The most distinctive feature of this site is a phenylalanine on a helix of the target, a broad aromatic face that the binder can cover with side chains from two of its own helices. The target is a response regulator from an unclassified Bradyrhizobium, and the sequence shown may be only one domain of it. The binder is a minibinder of 93 residues.

Target sequence: MEVRHERVDEQWVLLAENDVLLRSHLAQYLRDCGYKVAEAISAYEAITILNRNHPGIEAVISNVEIAGDGFGLSQWLRHNRAGLPILLTGTAQRAADAASQLCRRGSAATASESPDILLRRIQQALANRKAANASGRA

Starting binder sequence: SRREERRRIFLIILADFYQLFQELEGEIKDELFDKLEEVYNRYKEDPEKFAEAFKELLAAYLSEELIDALIELSEDDEAFREFLRSVKEKIRQ

Folding the sequences together gives this model.
């Protein structure tokens, strides 16, 4: 059960996103299109991952409101990882668009879902969580 | 609060412009990002002053033609369109 196609498995995206539902849907979408995904819930955690010499990371998607300052994360990248692009996102729609943009660039570009479909799935998951919280069922 | 909502809307607008700026090339991109860092570091604790300084920065670097194109492409985002119109007014000053 060894994976023999490790070249594709070495393309990484760093995904910095606080919301567990948004993050897991985005991460799954990116993995489905052929990326490995490193996940962070704060700018500090994202920087820690990058400092561990993770040479396969080709792009960062970060919520602008991630804990520890998403715009500060982008400044850190400009000074410490020049050439590593970051996609700052402010909404679920922008995050879905960012993930789709990366999938179109990746090796699985021919099979990627449209960003509208990804967005609808994210919006439904968030609505279900809101309904569950309102009913008191955790 | 209304203040936190305005700050959130502005951060969304800022993130959108940041993504657009990534499409620029050459020295203009580096200059723009350097100036954005200066504005952010100076005003990050004062969202209203940051928004005004950011508009002035955009007005110095963006043409009315590009702003009009961005307005046309942002049909679903009235807050973004209003921000773009305010940048256009600063160009005329």
């Amino acid at each position: 059960m060894e994976v023999r196609h490790e070249r594709v498995d070495e393309q990484w995206v760093l995904l910095a996103e606080n919301d567990v539902l948004l993050r897991s849907h985005l991460a799954q979408y990116l993995r489905d299109c052929g990326y490995k995904v490193a996940e962070a819930i704060s700018a500090y955690e994202a920087i820690t991952i990058l400092n561990r010499n993770h040479p396969g990371i080709e792009a960062v998607i970060s919520n602008v409101e991630i804990a520890g300052d998403g715009f500060g994360l982008s400044q850190w990248l400009r000074h410490n990882r020049a050439g590593l692009p970051i996609l700052l996102t402010g909404t679920a729609q922008r995050a879905a668009d960012a993930a789709s943009q990366l999938c179109r660039r990746g090796s699985a570009a021919t099979a990627s879902e449209s960003p509208d479909i990804l967005l609808r799935r994210i919006q439904q998951a968030l609505a279900n969580r809101k309904a569950a919280n309102a009913s008191g069922r955790a | 609060s209304r203040r936190e909502e305005r700050r959130r809307i502005f951060l969304i607008i800022l993130a959108d412009f940041y993504q657009l700026f990534q499409e620029l090339e050459g020295e203009i991109k580096d200059e723009l990002f350097d100036k954005l860092e200066e504005v952010y570091n100076r005003y990050k604790e004062d969202p209203e002053k940051f928004a005004e300084a950011f508009k002035e920065l955009l007005a110095a670097y963006l043409s009315e033609e590009l702003i009009d194109a961005l307005i046309e492409l942002s049909e679903d985002d009235e807050a973004f369109r209003e921000f773009l119109r305010s940048v256009k007014e600063k160009i005329r000053q």

The phenylalanine is target F71. In the starting design, binder L14 and Y18 (helix 1) and Y40 (helix 2) packed against it. Around it lay target V64, I86 and L88, which are hydrophobic, and the charged target residues E65, D69, R78 and R94. Binder helix 1 ran along the hydrophobic part and the R94 side, while helix 2 faced R78, Q75 and D69. Every structure and every verdict on binding below was computed by structure prediction; none was measured.

## Variant 1: I12S + L14W + Y40L + D77Q

These substitutions were spread across the interface. On binder helix 1, I12 had packed on target G90 and T91, and L14 on F71. On helix 2, Y40 had packed on F71 and D69 and hydrogen-bonded to D69. In a loop, D77 had formed a salt bridge with R94. I12S + L14W + Y40L + D77Q was predicted to disfavor complex formation strongly, and the starting design remained the running best. The model placed the variant too uncertainly for new contacts to be described. One plausible contributor is Y40L, since leucine cannot hydrogen-bond to D69, but the four substitutions were not separated.

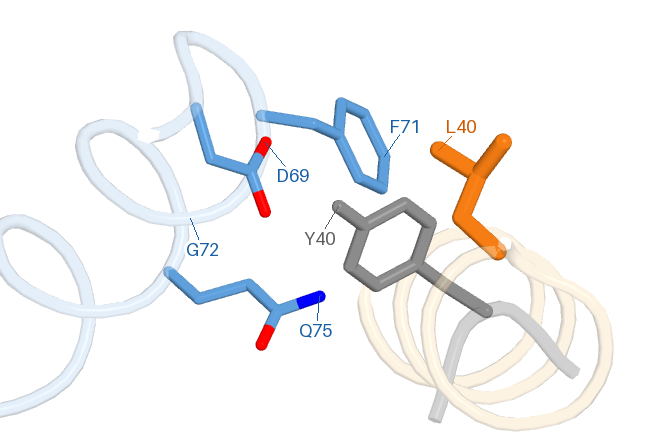
Close-up of Y40L, with the variant laid onto the earlier design's pose: old side chain gray, new one orange, and target residues D69, F71, G72 and Q75 blue. Throughout, dashed lines are the polar contacts of just the one model drawn; some don't hold up in repeat predictions, and the text doesn't count them.

## Variant 2: R8E + L14H + F33L + L36Y

Binder R8, near the start of helix 1, had packed on target E65 and paired with it in a salt bridge. L14 had packed on F71 and F33 (helix 2) on R78, while L36 (helix 2) had no lasting contact. With R8E + L14H + F33L + L36Y, this binder was predicted to grip the target far worse, so none of the four was carried forward. H14 still packed on F71, L33 still packed on R78, and Y36 newly reached F71. Binder D30 also gained a salt bridge with R78. E8, however, lost E65, and A15, D16 and Y18 each lost some packing. R8E probably contributed, because it set a negative charge near the negative E65.

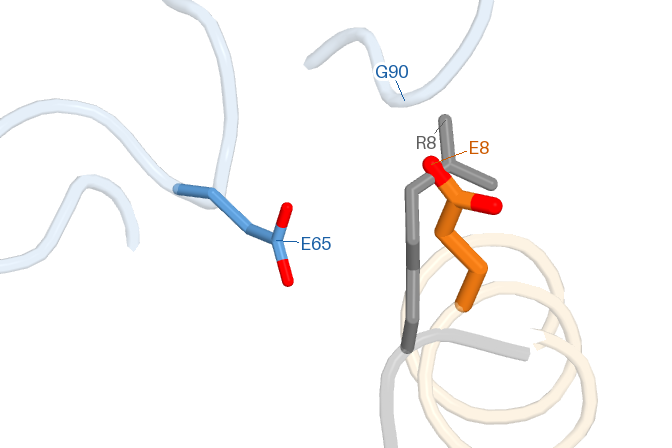
Close-up of R8E beside target residues E65 and G90.

## Variant 3: L36H

This single substitution returned to binder position 36 on helix 2, where the leucine of the starting design had no steady partner on the target. When L36H was introduced, the predicted complex was no different in strength, and the running best stayed as it was. H36 did pack on target F71, and I12 shifted its packing from T91 towards R94. In exchange, A15 lost its packing on V64 and D16 its packing on R94. The likely reading is that the new aromatic contact was offset by these small losses on helix 1.

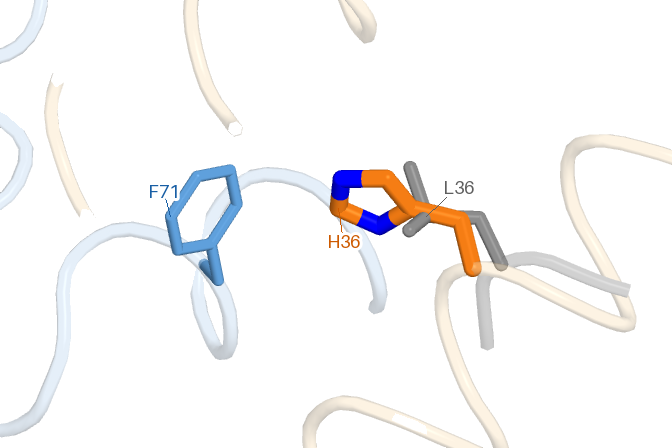
Close-up of L36H against target residue F71.

## Variant 4: A15V

Binder A15 sits in the middle of helix 1, where its small side chain had packed on target V64 and L88. A15V alone was predicted to disfavor complex formation strongly, and alanine was kept. V15 held both old contacts and added T89, yet the whole pose shifted. I12 lost G90, D16 lost its packing on R94, and Y18 lost I86. The inference is that space is tight here, so that even a slightly larger side chain pushed helix 1 out of its place.

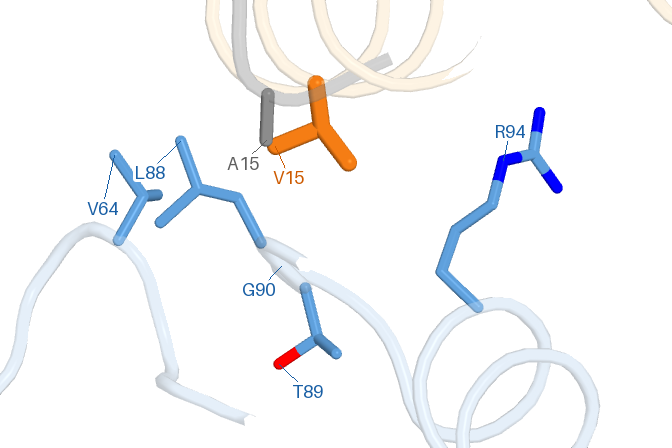
Close-up of A15V among target residues V64, L88, T89, G90 and R94.

## Variant 5: A69L + L70I + D77E + A79E

Of these four positions, only binder D77, in the loop before helix 5, had touched the target, through its salt bridge with R94. A69 and L70 (helix 4) and A79 (helix 5) had no steady contact. With A69L + L70I + D77E + A79E, this binder was predicted to grip the target about the same, and the running best was left unchanged. E77 kept the negative charge but lost the salt bridge, and the other three positions stayed clear of the target. The D77–R94 pair therefore appears to add little by itself, unless one of the other substitutions made up for its loss.

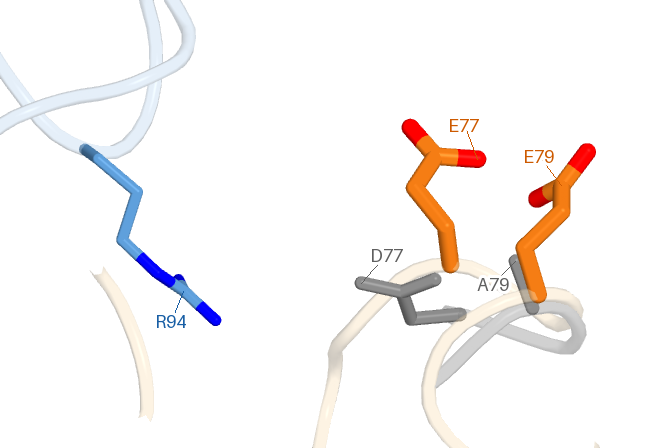
Close-up of D77E and A79E near target residue R94.

## Variant 6: R8H + I12V + A15E + E37D

Three of these substitutions fell on binder helix 1: R8 had paired with target E65, I12 had packed on G90 and T91, and A15 had packed on V64 and L88. The fourth was on helix 2, where E37 had packed on Q75 and H79, formed a salt bridge with R78 and hydrogen-bonded to H79. When R8H + I12V + A15E + E37D was introduced, the complex was predicted to be far weaker, and nothing was carried forward. No reliable pose emerged, so the new contacts are unknown. A15E is a likely contributor, since it brought a larger, charged side chain to a small site beside hydrophobic V64 and L88.

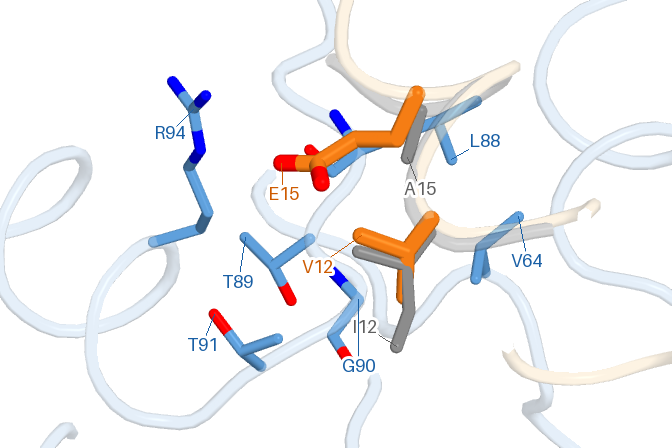
Close-up of A15E and I12V among target residues V64, L88, T89, G90, T91 and R94.

## Variant 7: Y18L

Binder Y18, on helix 1, had spanned a wide patch of the target, packing on F71, S74, I86 and L88. Y18L was predicted to disfavor complex formation, by a plain margin, and tyrosine was kept. L18 still packed on F71 and L88 but no longer on S74 or I86. Some packing by I12, A15 and D16 also disappeared. Leucine is smaller than tyrosine and probably could not cover the same patch.

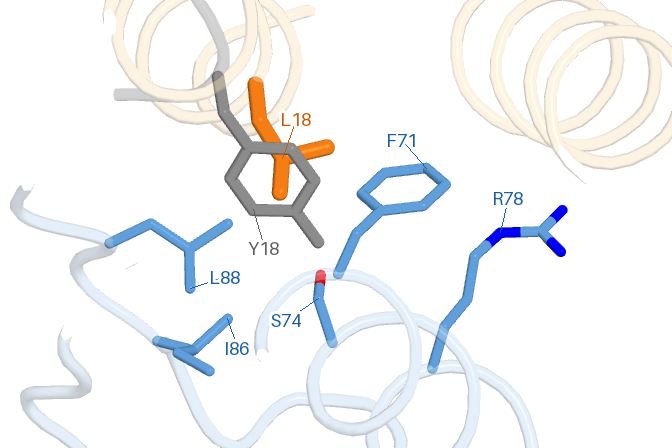
Close-up of Y18L among target residues F71, S74, R78, I86 and L88.

## Variant 8: D30N + F33L + E37S + A59R

The first three substitutions lay on binder helix 2, facing target R78 and Q75. D30 had only grazed R78, F33 had packed on it, and E37 had bonded to both R78 and H79 while packing on Q75. A59, on helix 3, was away from the target. With D30N + F33L + E37S + A59R, this binder was predicted to grip the target better, and all four substitutions entered the running best. N30 hydrogen-bonded to R78, L33 packed on R78 as the phenylalanine had, and S37 both packed on and hydrogen-bonded to Q75. The pose shifted, and binder K44 gained a salt bridge with target D69. That new pairing of opposite charges may have helped; the share of each substitution is unknown.

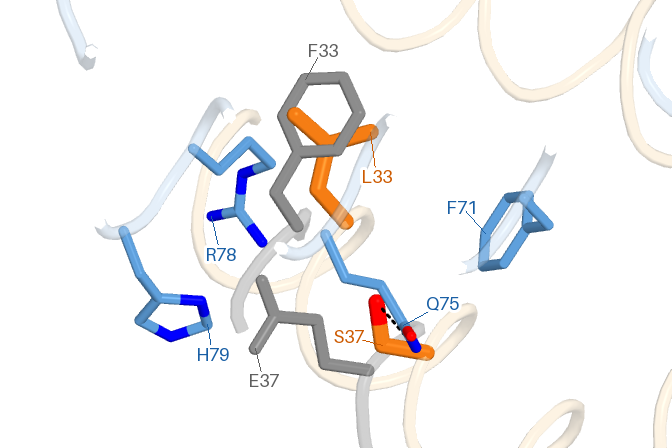
Close-up of E37S and F33L among target residues F71, Q75, R78 and H79.

## Variant 9: A15V + N30L + L36Q + D76V

In the new running best, binder A15 packed on target V64 and L88, N30 hydrogen-bonded to R78, and L36 now packed on F71. D76, in the loop, had no steady contact. When A15V + N30L + L36Q + D76V was introduced, the complex was predicted to be weaker, and the running best stood. V15 touched T89 and R94 as well as its old partners, L30 packed on R78 without the hydrogen bond, and Q36 stayed on F71. The pose shifted again, with R8, I12 and Q19 each losing a contact. The extra bulk of V15 is a plausible cause, as in the single A15V variant, though the other substitutions may have added to it.

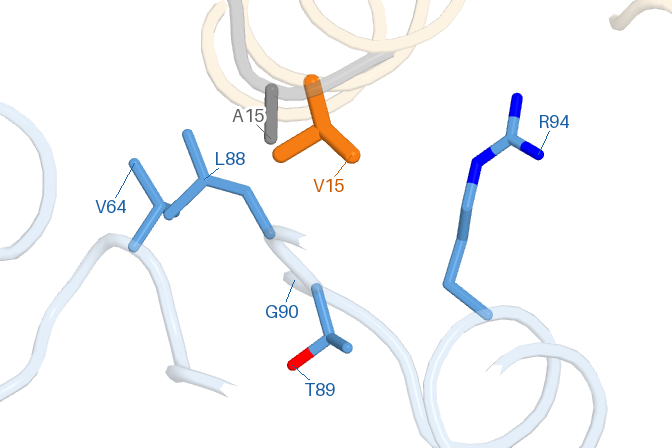
Close-up of A15V, tried again on the newer design, among target residues V64, L88, T89, G90 and R94.

## Variant 10: L73E

Binder L73 sits on helix 4, with no steady contact to the target. L73E was predicted to favor complex formation, and it was carried into the running best. E73 did not touch the target either, and the only recorded change at the interface was a loss, the packing of binder R8 on target E65. The contacts therefore do not explain the gain.

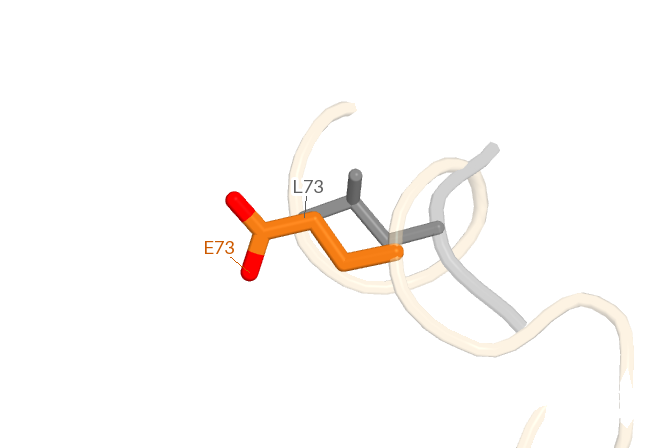
Close-up of L73E, with no target residue near enough to be drawn.

## Variant 11: A15M + D16N + Q19R + S37N

Here three neighbors on binder helix 1 changed together with one residue on helix 2. A15 had packed on target V64, L88 and T89; D16 had formed a salt bridge with R94; Q19 had packed on L87 and L88 and hydrogen-bonded to the backbone of L88; and S37 had packed on Q75. With A15M + D16N + Q19R + S37N, this binder was predicted to grip the target far worse, and all four were dropped. The model settled on no dependable pose. A15M probably contributed, since methionine is much bulkier than the alanine it replaced.

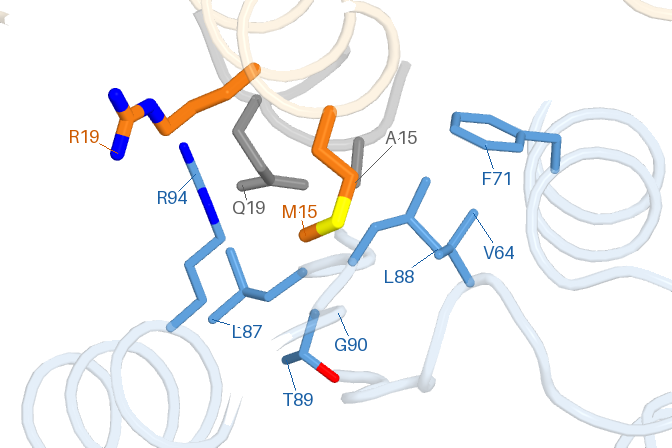
Close-up of A15M and Q19R among target residues V64, F71, L87, L88, T89, G90 and R94.

## Variant 12: L11E + N30E + S37E + Y40F

Binder L11, on helix 1, had packed on target V64 and E65. On helix 2, N30 had hydrogen-bonded to R78, S37 had packed on Q75, and Y40 had packed on D69 and F71 with a hydrogen bond to D69. When L11E + N30E + S37E + Y40F was introduced, the complex was predicted to be far weaker, and the running best was retained. E30 and E37 both formed salt bridges with R78, but E11 lost E65, F40 lost D69, and Y18 and L36 lost some packing. New salt bridges to R78 evidently did not rescue the variant. A likely liability was E11, a negative charge placed near the negative E65.

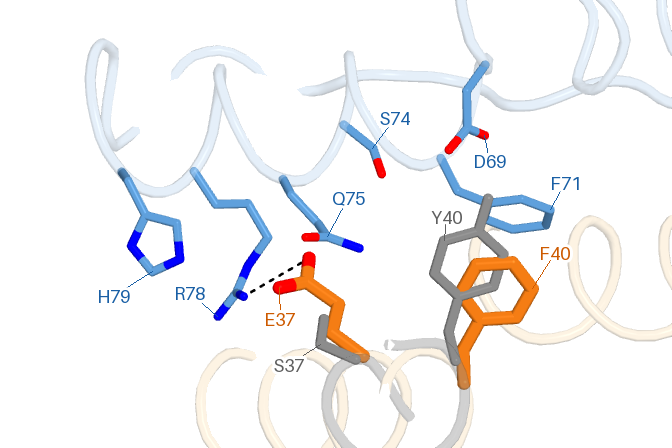
Close-up of S37E and Y40F among target residues D69, F71, S74, Q75, R78 and H79.

## Variant 13: Y18H

Binder Y18 was tested again, now in the newer design, where it still packed on target F71, S74, I86 and L88. Y18H alone was predicted to disfavor complex formation, again by a plain margin, and tyrosine stayed in the running best. H18 kept F71, S74 and L88 but lost I86. Histidine is aromatic but smaller than tyrosine, which probably explains the shorter reach.

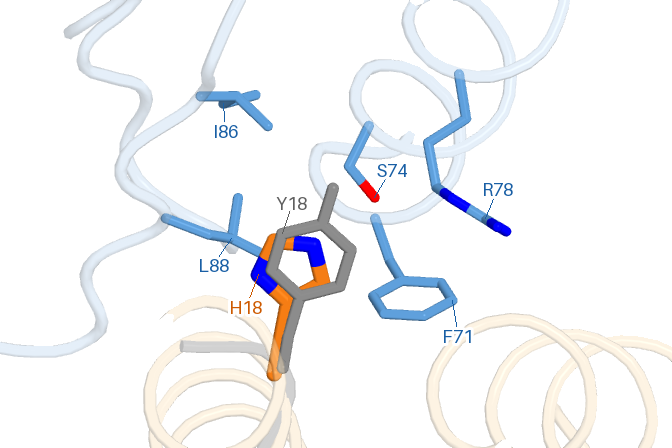
Close-up of Y18H among target residues F71, S74, R78, I86 and L88.

## Variant 14: Y61F

Binder Y61 lies on helix 3, away from the target. With Y61F, this binder was predicted to grip the target worse, and the substitution was not kept. F61 made no target contact. At the interface, R8 regained its packing on target E65, while I12 lost T91 and D77 lost its salt bridge with R94. These changes do not clearly account for the result, particularly as losing the D77 salt bridge had coincided with no predicted change in variant 5.

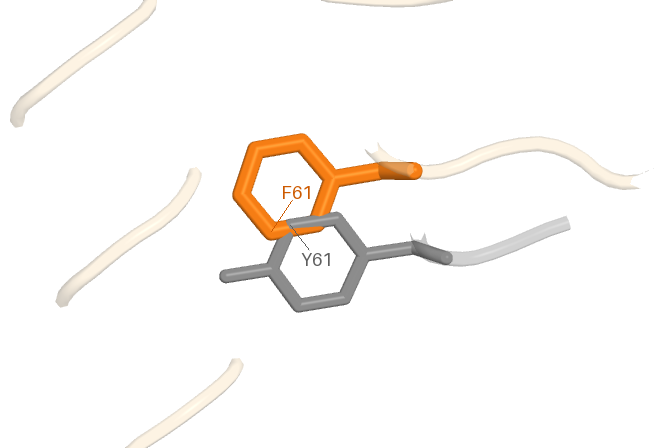
Close-up of Y61F, with no target residue near enough to be drawn.

## Variant 15: Y18H + A51F + E73L + E78P

Y18H was tried once more, this time in company. Binder Y18 had packed on target F71, S74, I86 and L88, whereas A51 (helix 3), E73 (helix 4) and E78 (helix 5) had no steady contact. E73L restored the leucine of the starting design. When Y18H + A51F + E73L + E78P was introduced, the complex was predicted to be tighter, and all four became part of the running best. H18 again packed on F71, S74 and L88 without I86, and the other three stayed off the target. Since Y18H alone had been unfavorable in the same background, the gain seems to depend on its companions, by a route the contacts do not show.

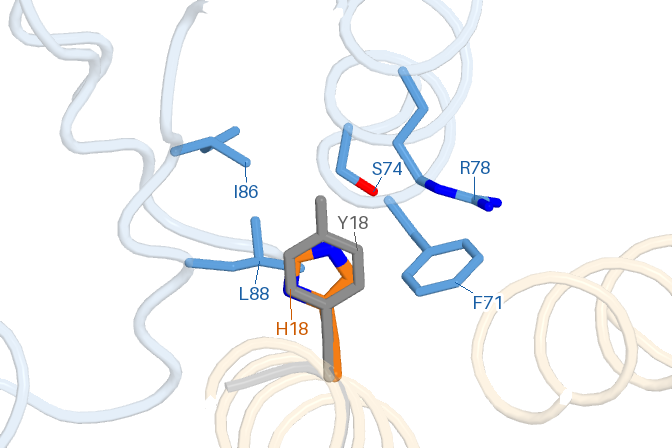
Close-up of Y18H, here combined with other substitutions, among target residues F71, S74, R78, I86 and L88.

## Variant 16: L36W

Binder L36, on helix 2, had packed on target F71. L36W was predicted to disfavor complex formation strongly, and leucine was retained. W36 still packed on F71, and H18 gained a hydrogen bond to S74. On helix 1, however, L11 lost V64, and Q19 lost both its packing on L88 and its hydrogen bond to the backbone there. Tryptophan is much larger than leucine and probably disturbed the fit of helix 1.

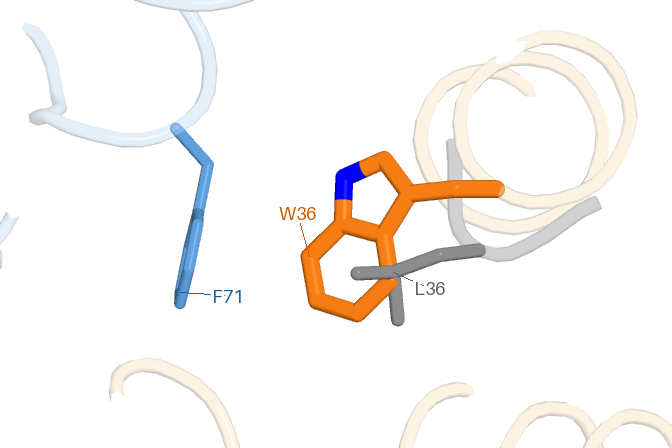
Close-up of L36W against target residue F71.

## The final design

The overall best was the design from variant 15, predicted to bind far better than the starting design, with a confidently modelled interface.

Final binder sequence: SRREERRRIFLIILADFHQLFQELEGEIKNELLDKLSEVYNRYKEDPEKFFEAFKELLRAYLSEELIDALIELSEDDPAFREFLRSVKEKIRQ

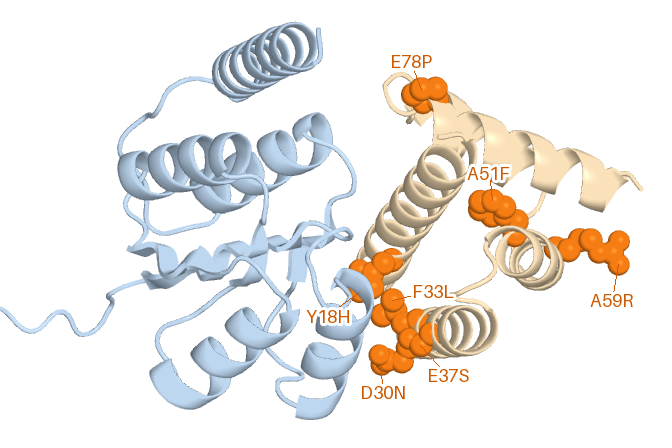
The whole final complex, with the target pale blue, the binder pale orange, and the side chains that differ from the start shown as orange spheres.

## What this target wants from a binder

The predictions favor a close-fitting helix 1 against target V64, L88 and T89. Binder position 15 should stay small: valine alone was strongly unfavorable, and every set containing a larger residue there also lost. Positions 11, 12 and 14 carry hydrophobic side chains in the final design, and the sets that changed them all lost, though no single change was isolated.

Target F71 calls for packing from both binder helices, but not for maximum bulk. Leucine suits position 36, where histidine was neutral in the starting design and tryptophan strongly unfavorable later. At position 18, tyrosine was favored over leucine or histidine in single substitutions; histidine succeeded only with companions.

Around target R78, Q75 and D69, the final design uses D34 for a salt bridge with R78, S37 for polar contact with Q75, and Y40 for both packing on F71 and a hydrogen bond to D69. Replacements at 40 appeared only in losing sets, so keeping tyrosine is prudent rather than proven. More acid facing R78 is not clearly useful. On the other flank, D16 and D77 pair with target R94, though the D77 pair looks dispensable. Acidic residues near target E65 are best avoided, as both sets that introduced one there lost.

Finally, binder positions away from the target deserve testing too. Changes at 73 and 61 altered the predictions without touching it, and the effect of position 73 appears to depend on what surrounds it.